# Editing a nanobody against phage lambda protein D

An isoleucine on a loop of the target, bacteriophage lambda head decoration protein D, is the meeting point for the framework, CDR1 and CDR3 of the starting nanobody. All structures and binding effects here are inferred by computation, and none is measured.

Target sequence: MASLETMTGVTYDELIAGPEVATMTKNVTFKSGTNVKRGALLSIDAGTGKVIATPAAIAAVEADAEHNIEAQDAVPAGVAVYIAKEDVDASAADAVGTVYTRGFFNREKLIASTGDTVTGHEEELRGVGIVLSSLK

Starting nanobody: QVQLVEYGGGSVQAGGYLRLSCVASGSNFVYFSMGWYRQAPGKERELVASITYEGKTNYADSVKGRFTISRDNAKNTVYLQMNSLKPEDTAVYYCAARPSWAPGLLYWGQGTQVTVSS

In silico complex, binder last:
């Protein structure tokens, strides 16, 4: 049977892939400076315990004595542990918002930070009960 | 990729002032605590001042009341206003970024020389 119509006449974002994993949510404090859309990958800020958009990794810098460049270690990406349930604008101050702590999500609707990927976080998300749909 | 570039170093007489700036490029500036460190010849690099994204500051005892750290998050810039400079403030000053999700690591700028003559 062809899927020719929106069942309700309302555009769904289709973030939830299905009921195979029960969704669980909680309210958290988003750290000042954070601005995320529903579906964003989220990490916990180590210093404050507040929620941030999962940061992309930063590449290492090799030493270059001719240009006075010191070696610098790579900074790993943040560890994704939640999915944003709603848009949260904490750009000016901390804000409370709701996150998913568990569920089954459509990988194509998740949002990684610029320079990052959703796939790179799949195993750590699975470890906390956030399962992603299969690749198409 | 983050790059940190310091500006504003130079020579000044004791009692004078300088303002350093550090411009950060790249993503995620909002998730960095920023700081100024200094290193005099033959000494270890030491923290001078730090500031979180929210504006919480910390200062070394040797500079309290004389130095002020601030940040302009819209311009990805951190400043160090250095007043009442002393010859013992002579050092290379480094901008540093501490990622909040990996706080054991520091990302460094190239440094700028500050020389305070008596």
């Amino acid at each position: 049977m062809a899927s020719l119509e929106t069942m309700t006449g309302v555009t769904y974002d289709e973030l939830i892939a299905g009921p195979e994993v029960a969704t669980m949510t909680k309210n958290v404090t988003f750290k000042s400076g954070t601005n995320v859309k529903r579906g964003a990958l989220l990490s916990i800020d180590a210093g404050t315990g507040k929620v941030i958009a999962t940061p992309a990794a930063i590449a290492a810098v090799e030493a270059d004595a001719e240009h006075n460049i010191e070696a610098q270690d790579a900074v790993p990406a943040g560890v994704a542990v939640y999915i944003a349930k709603e848009d949260v604008d904490a750009s000016a101050a901390d804000a409370v918002g709701t996150v998913y702590t568990r569920g089954f999500f459509n990988r194509e609707k998740l949002i990684a930070s610029t320079g990052d990927t959703v796939t790179g976080h799949e195993e750590e998300l699975r470890g906390v009960g956030i399962v992603l749909s299969s690749l198409k | 990729q983050v790059q940190l570039v310091e500006y504003g170093g130079g020579s000044v007489q004791a009692g004078g002032y300088l303002r350093l700036s550090c411009v950060a490029s790249g993503s995620n500036f909002v998730y960095f605590s920023m700081g100024w460190y200094r290193q005099a010849p033959g000494k270890e690099r030491e923290l001078v001042a730090s500031i979180t994204y929210e504006g919480k500051t910390n200062y070394a005892d040797s500079v309290k009341g004389r130095f002020t750290i601030s940040r302009d998050n819209a311009k990805n810039t951190v400043y160090l206003q250095m007043n009442s400079l002393k010859p013992e403030d002579t050092a290379v000053y480094y901008c540093a970024a501490r990622p909040s999700w990996a706080p054991g690591l520091l990302y460094w700028g190239q440094g700028t020389q500050v020389t305070v003559s008596s």

Numbering is sequential along each chain and follows no antibody scheme. The isoleucine is target I58, initially contacted by binder V2, F32, W101 and Y107. Each variant is made from the template, the best design so far, and compared with it.

## Variant 1: V30P

The predicted effect of V30P in CDR1 is that binding gets stronger. Proline rests against target G33 as valine does, while a salt bridge appears between binder E54 and target K31. Proline restricts the backbone and may settle the neighboring loops, though its own contact does not explain the gain. V30P enters the template.

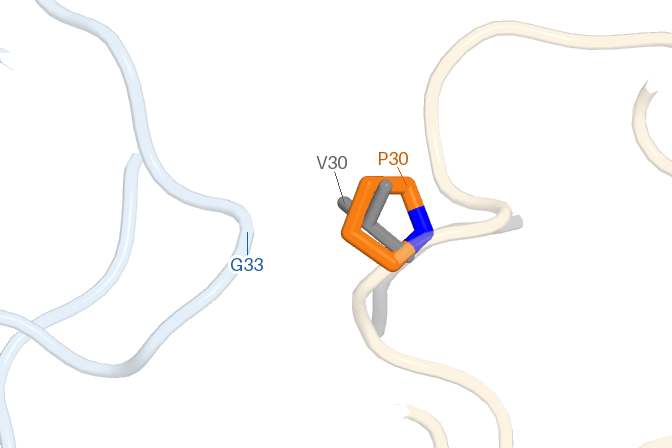
V30P beside target G33, with the old side chain gray, the new one orange and target residues blue. Each close-up shows one of several predicted models, with close polar atoms joined by dashes; some don't hold up in repeat predictions, and the text doesn't count them.

## Variant 2: S100V/L105Y

The S100V/L105Y variant is predicted to bind more tightly than the template. In CDR3, V100 trades serine's hydrogen bond to target D45 for packing and keeps the backbone hydrogen bond with target A46. Binder L105 meets only target V75, whereas the broader tyrosine spans target A74, V75 and P76.

Binder Q110 gains a hydrogen bond to the backbone of target H67, while binder V2 and N28 lose contacts along the target's P55–I58 stretch. The wider aromatic contact plausibly helps, but this pair cannot apportion the credit. Both edits carry forward.

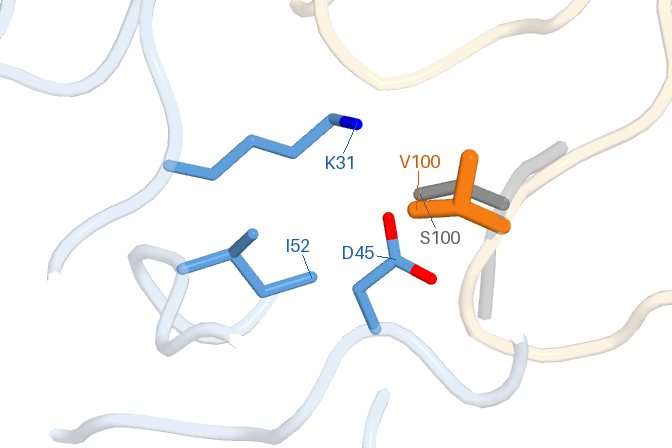
S100V with target K31, D45 and I52.

## Variant 3: Y107K

According to the structural model, Y107K in CDR3 increases binding. Tyrosine lies against target I58, V61 and Q72. Lysine keeps the I58 contact, reaches target V75 and hydrogen-bonds to Q72, and binder Y31 newly touches target K31. A flexible hydrocarbon stem with a polar tip may suit this mixed surface. K107 joins the template.

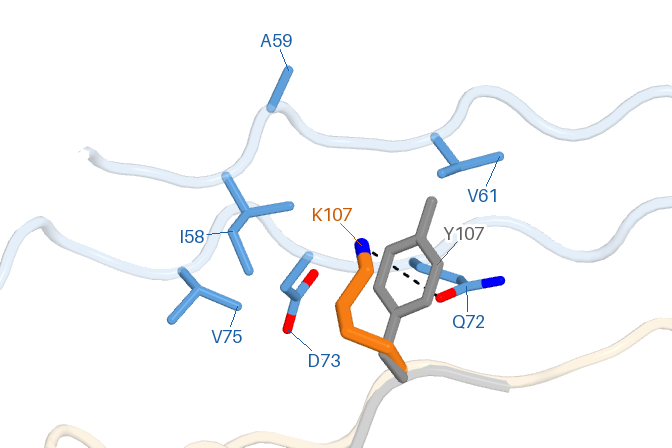
Y107K among target I58, V61, Q72 and V75.

## Variant 4: Y31W/K107V

With Y31W/K107V, predicted affinity falls. In CDR1, tryptophan preserves the hydrogen bond to target T34 and the packing against target I52, A53 and P55, but loses the bond to the A53 backbone and the contact with target K31. The short binder V107 only grazes target I58, Q72 and V75. Either edit could be responsible, and neither is kept.

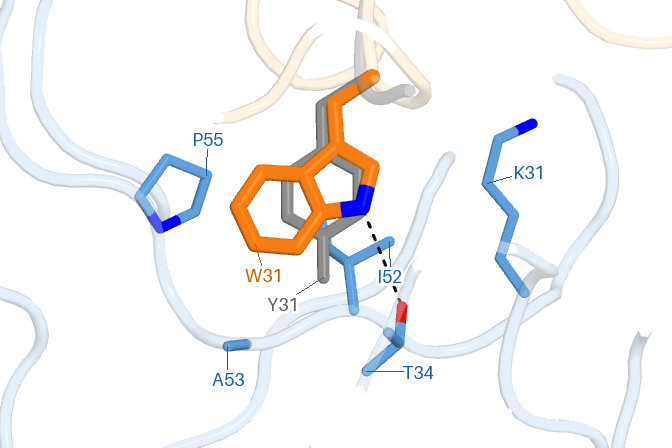
Y31W with target K31, T34, I52, A53 and P55.

## Variant 5: F32A/E54T

The predicted effect of F32A/E54T is that binding gets much weaker. No reliable pose emerges, so only the old contacts offer clues. Alanine removes the CDR1 ring that leans on target I58. Threonine removes the CDR2 charge that pairs with target K31, although that charge also sits near the acidic target D45. The two effects cannot be separated, and the template stands.

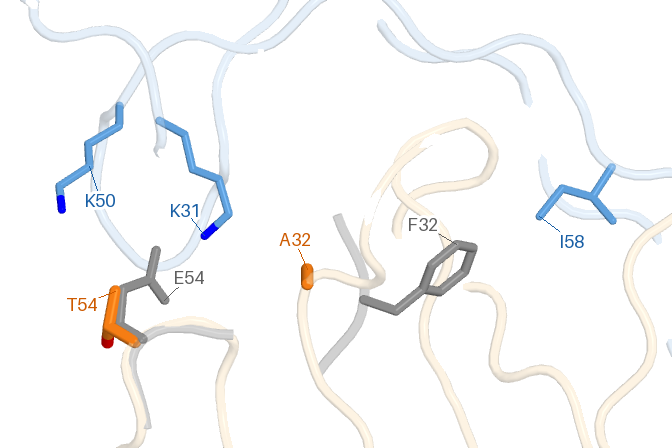
F32A/E54T laid onto the template's pose, with target K31, K50 and I58.

## Variant 6: Y105V

The Y105V variant is expected to bind far less tightly than the template, and the model cannot place it with confidence. Valine is hydrophobic but probably too short to replace a ring lying across target A74, V75 and P76. Binder Y105 stays.

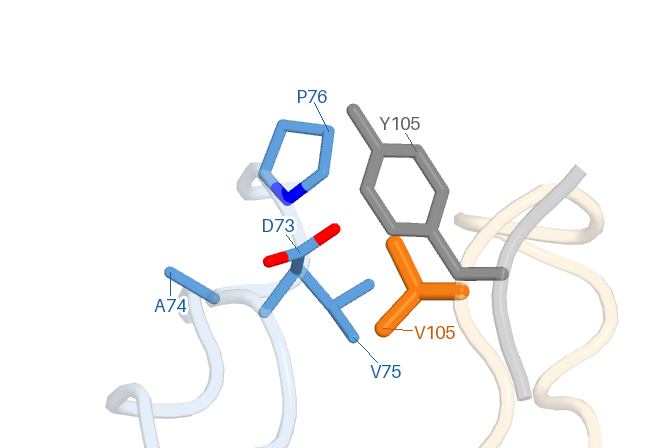
Y105V overlaid on the template's pose, beside target D73 through P76.

## Variant 7: Y31Q

In the structural model, Y31Q decreases binding. Glutamine retains the hydrogen bond to the backbone of target A53 and touches target P55, but gives up the bond to target T34 and the packing against target K31, I52 and A53. Binder Q1 also loses its bond to the backbone of target A59, and binder Y105 leaves target A74. A polar group seems to do only part of tyrosine's job. The edit is dropped.

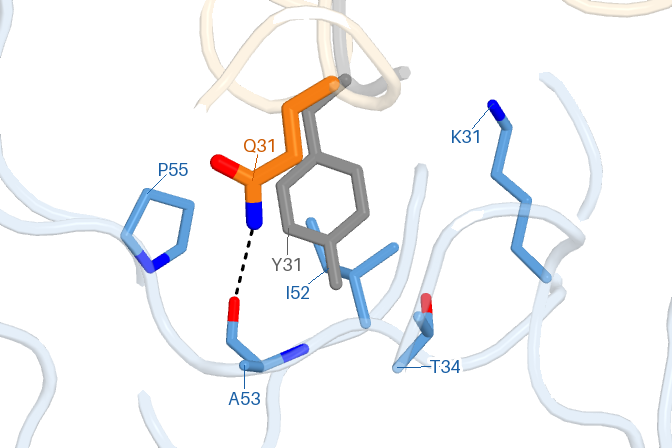
Y31Q with target T34, I52, A53 and P55.

## Variant 8: Y105L/K107Y

With Y105L/K107Y, computed affinity falls sharply. Restoring these starting residues removes the ring over target A74 through P76 and lysine's hydrogen bond to target Q72, and no dependable pose results. The same pair docks in the starting design, so its effect appears to depend on the surrounding sequence. The template is unchanged.

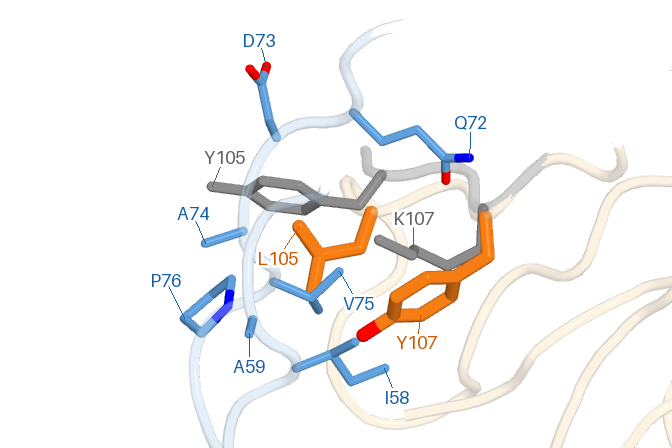
Y105L/K107Y laid onto the template's pose, with target I58 and Q72 through P76.

## Variant 9: Y31L

The expected effect of Y31L is that binding weakens. Leucine still contacts target I52 and P55, but its side chain cannot hydrogen-bond to target T34 or A53. Binder K107 also slips off target I58. Read alongside Y31Q, this suggests that the position benefits from packing and hydrogen bonding together. Tyrosine is retained.

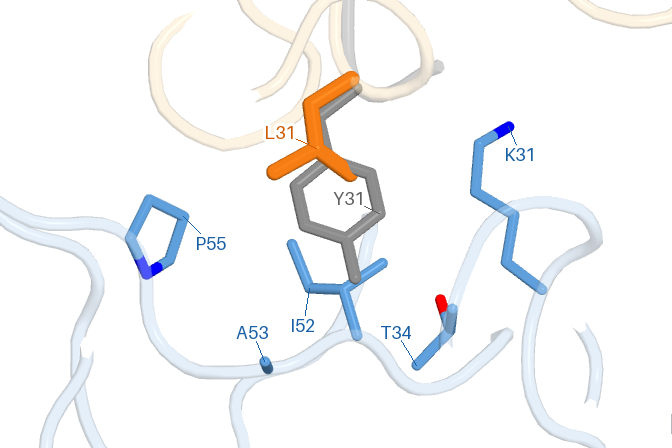
Y31L beside target T34, I52, A53 and P55.

## Variant 10: N28T/K107Y

The N28T/K107Y variant is predicted to bind much less tightly than the template. Binder N28 in CDR1 only brushes target P55, while binder K107 engages target I58, Q72 and V75. After the edits the pose shifts, and neither new residue holds a lasting contact. Binder Q1, Y31 and P103 lose their respective contacts with target A59, K31 and A46.

Earlier templates accommodate Y107, so that reversal alone may not explain a drop this large. Both edits are discarded.

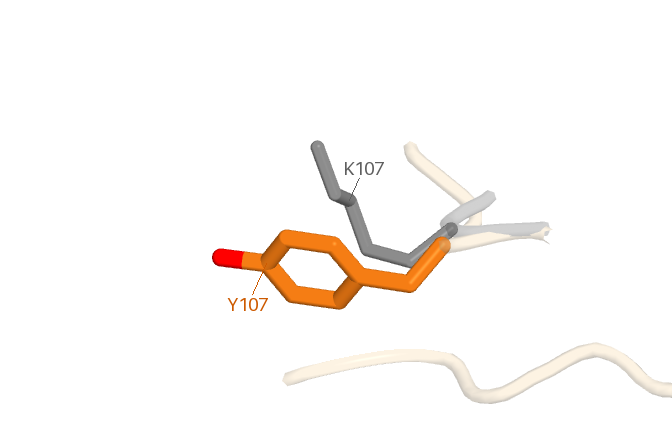
K107Y, with the old binder laid onto the new pose.

## Variant 11: F32L/Y105D

According to the structural model, F32L/Y105D greatly decreases binding, and the pose is uncertain. Leucine replaces the ring against target I58. Aspartate offers a short, charged side chain to the nonpolar target A74, V75 and P76. That mismatch is a plausible cause, but F32L may contribute. Neither edit carries forward.

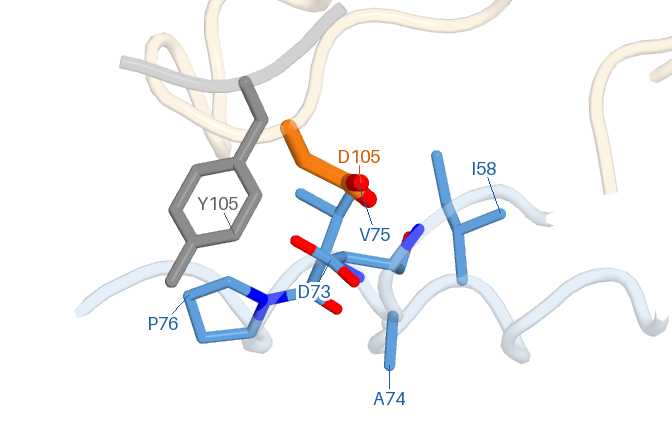
Y105D overlaid on the template's pose, with target I58 and D73 through P76.

## Variant 12: Y31R

With Y31R, modelled affinity drops steeply, and no trustworthy pose is found. Arginine lacks the ring that lies against target I52 and P55, and would bring positive charge near target K31. Repulsion could explain why it fares worse than glutamine or leucine. The template keeps Y31.

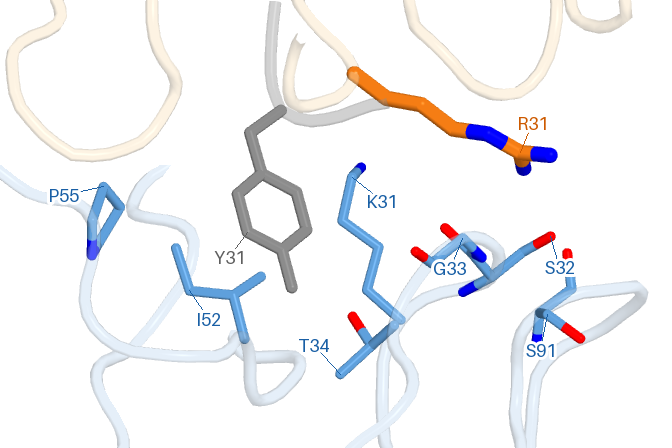
Y31R laid onto the template's pose, near target K31, T34, I52 and P55.

## Variant 13: P30W/V100Y

The predicted effect of P30W/V100Y is that binding gets far weaker. Both larger residues extend their reach: binder W30 adds target T34 to G33, and binder Y100 adds target K31 to D45. Binder V2 also regains target I58.

However, target A46 loses its backbone hydrogen bond with binder position 100 and its contact with binder P103. Target K31 loses its salt bridge with binder E54 and its contact with binder Y31. The extra bulk seems to displace more useful interactions, and the pair is dropped.

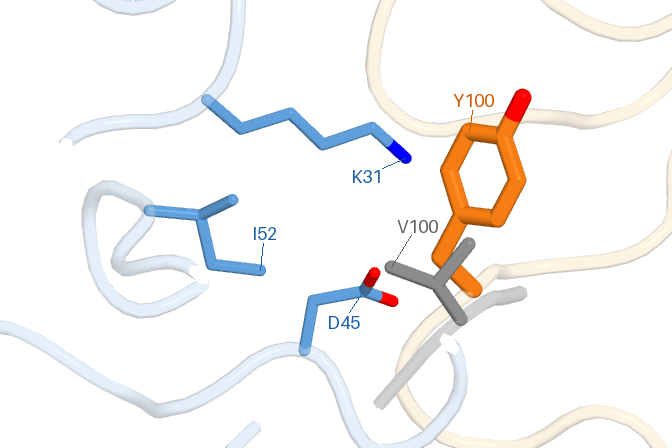
V100Y with target K31, D45 and I52.

## Variant 14: Y105L

The Y105L variant is expected to bind far less tightly than the template, and it has no convincing pose. This isolates one edit of variant 8: even with binder K107 present, leucine cannot stand in for tyrosine. As with Y105V, reduced coverage of target A74 through P76 is a reasonable explanation. The template stands.

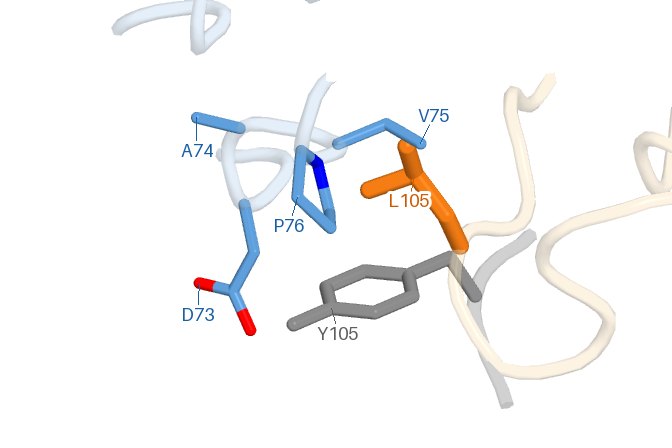
Y105L overlaid on the template's pose, beside target D73 through P76.

## Variant 15: Y31R/E54Q

In the structural model, Y31R/E54Q strongly decreases binding and leaves the placement unresolved. The pair removes tyrosine's ring and hydroxyl along with the charge that pairs binder E54 with target K31. Y31R alone is already very costly, so this shows only that E54Q does not rescue it. Neither edit is kept.

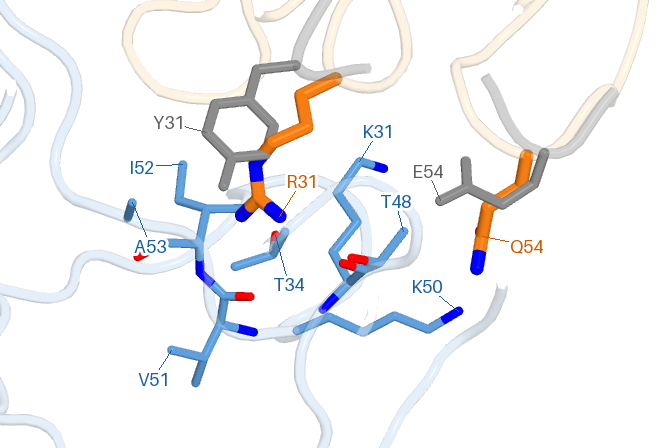
Y31R/E54Q laid onto the template's pose, with target K31, T34, K50 and I52.

## Variant 16: Y53S

With Y53S in CDR2, predicted affinity rises. Tyrosine rests against target S32, whereas serine hydrogen-bonds to target K31. The neighboring binder E54 gains a salt bridge with target K50 and contact with target T48. Farther away, binder K107 exchanges its hydrogen bond to target Q72 for one to the backbone of target A59. The smaller side chain may let CDR2 settle closer to the target's lysines. S53 enters the template.

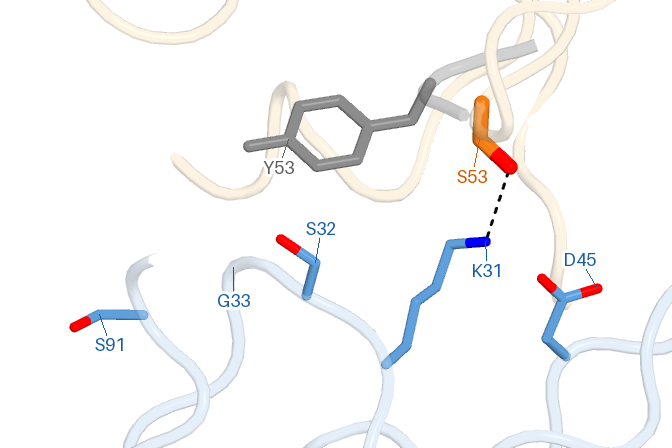
Y53S with target K31, S32, G33 and D45.

## Variant 17: Y31P

The expected effect of Y31P is that binding gets much weaker, with no reliable pose to inspect. Proline cannot supply tyrosine's hydrogen bonds to target T34 and A53, and directly after binder P30 it may distort CDR1. The edit is discarded.

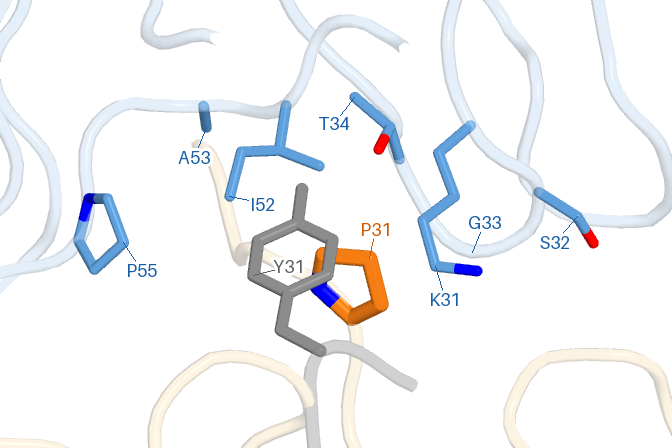
Y31P overlaid on the template's pose, with target T34, I52, A53 and P55.

## The resulting design: V30P/Y53S/S100V/L105Y/Y107K

Variant 16 is the best overall. It is predicted to bind far better than the starting nanobody, and its interface is modelled with confidence.

Final sequence: QVQLVEYGGGSVQAGGYLRLSCVASGSNFPYFSMGWYRQAPGKERELVASITSEGKTNYADSVKGRFTISRDNAKNTVYLQMNSLKPEDTAVYYCAARPVWAPGYLKWGQGTQVTVSS

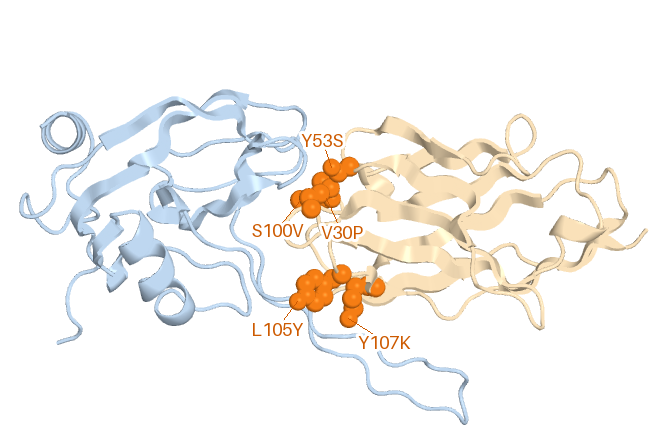
The whole final complex, with the target pale blue, the binder pale orange and side chains that differ from the start as orange spheres.

## What this target wants from a binder

The predictions most clearly favor tyrosine at binder positions 31 and 105. Y31 combines packing against target I52 and P55 with hydrogen bonds to target T34 and the A53 backbone, while Y105 covers target D73 through P76. Binder W101 lies among target I52, P55, I58 and V75, and binder F32 also meets I58. Their importance is less certain, because W101 is never edited and F32 never alone.

Around this aromatic core, the predictions favor proline at binder position 30, a small polar serine at 53 and a long lysine at 107. The best design also keeps an acidic E54 between target K31 and K50, and a compact V100 whose backbone bonds to target A46, though neither is tested in isolation.

The predictions argue against aliphatic replacements at binder position 105, and against giving up the ring and hydroxyl at 31, especially for arginine or proline. They also disfavor placing bulky aromatics at 30 and 100 together.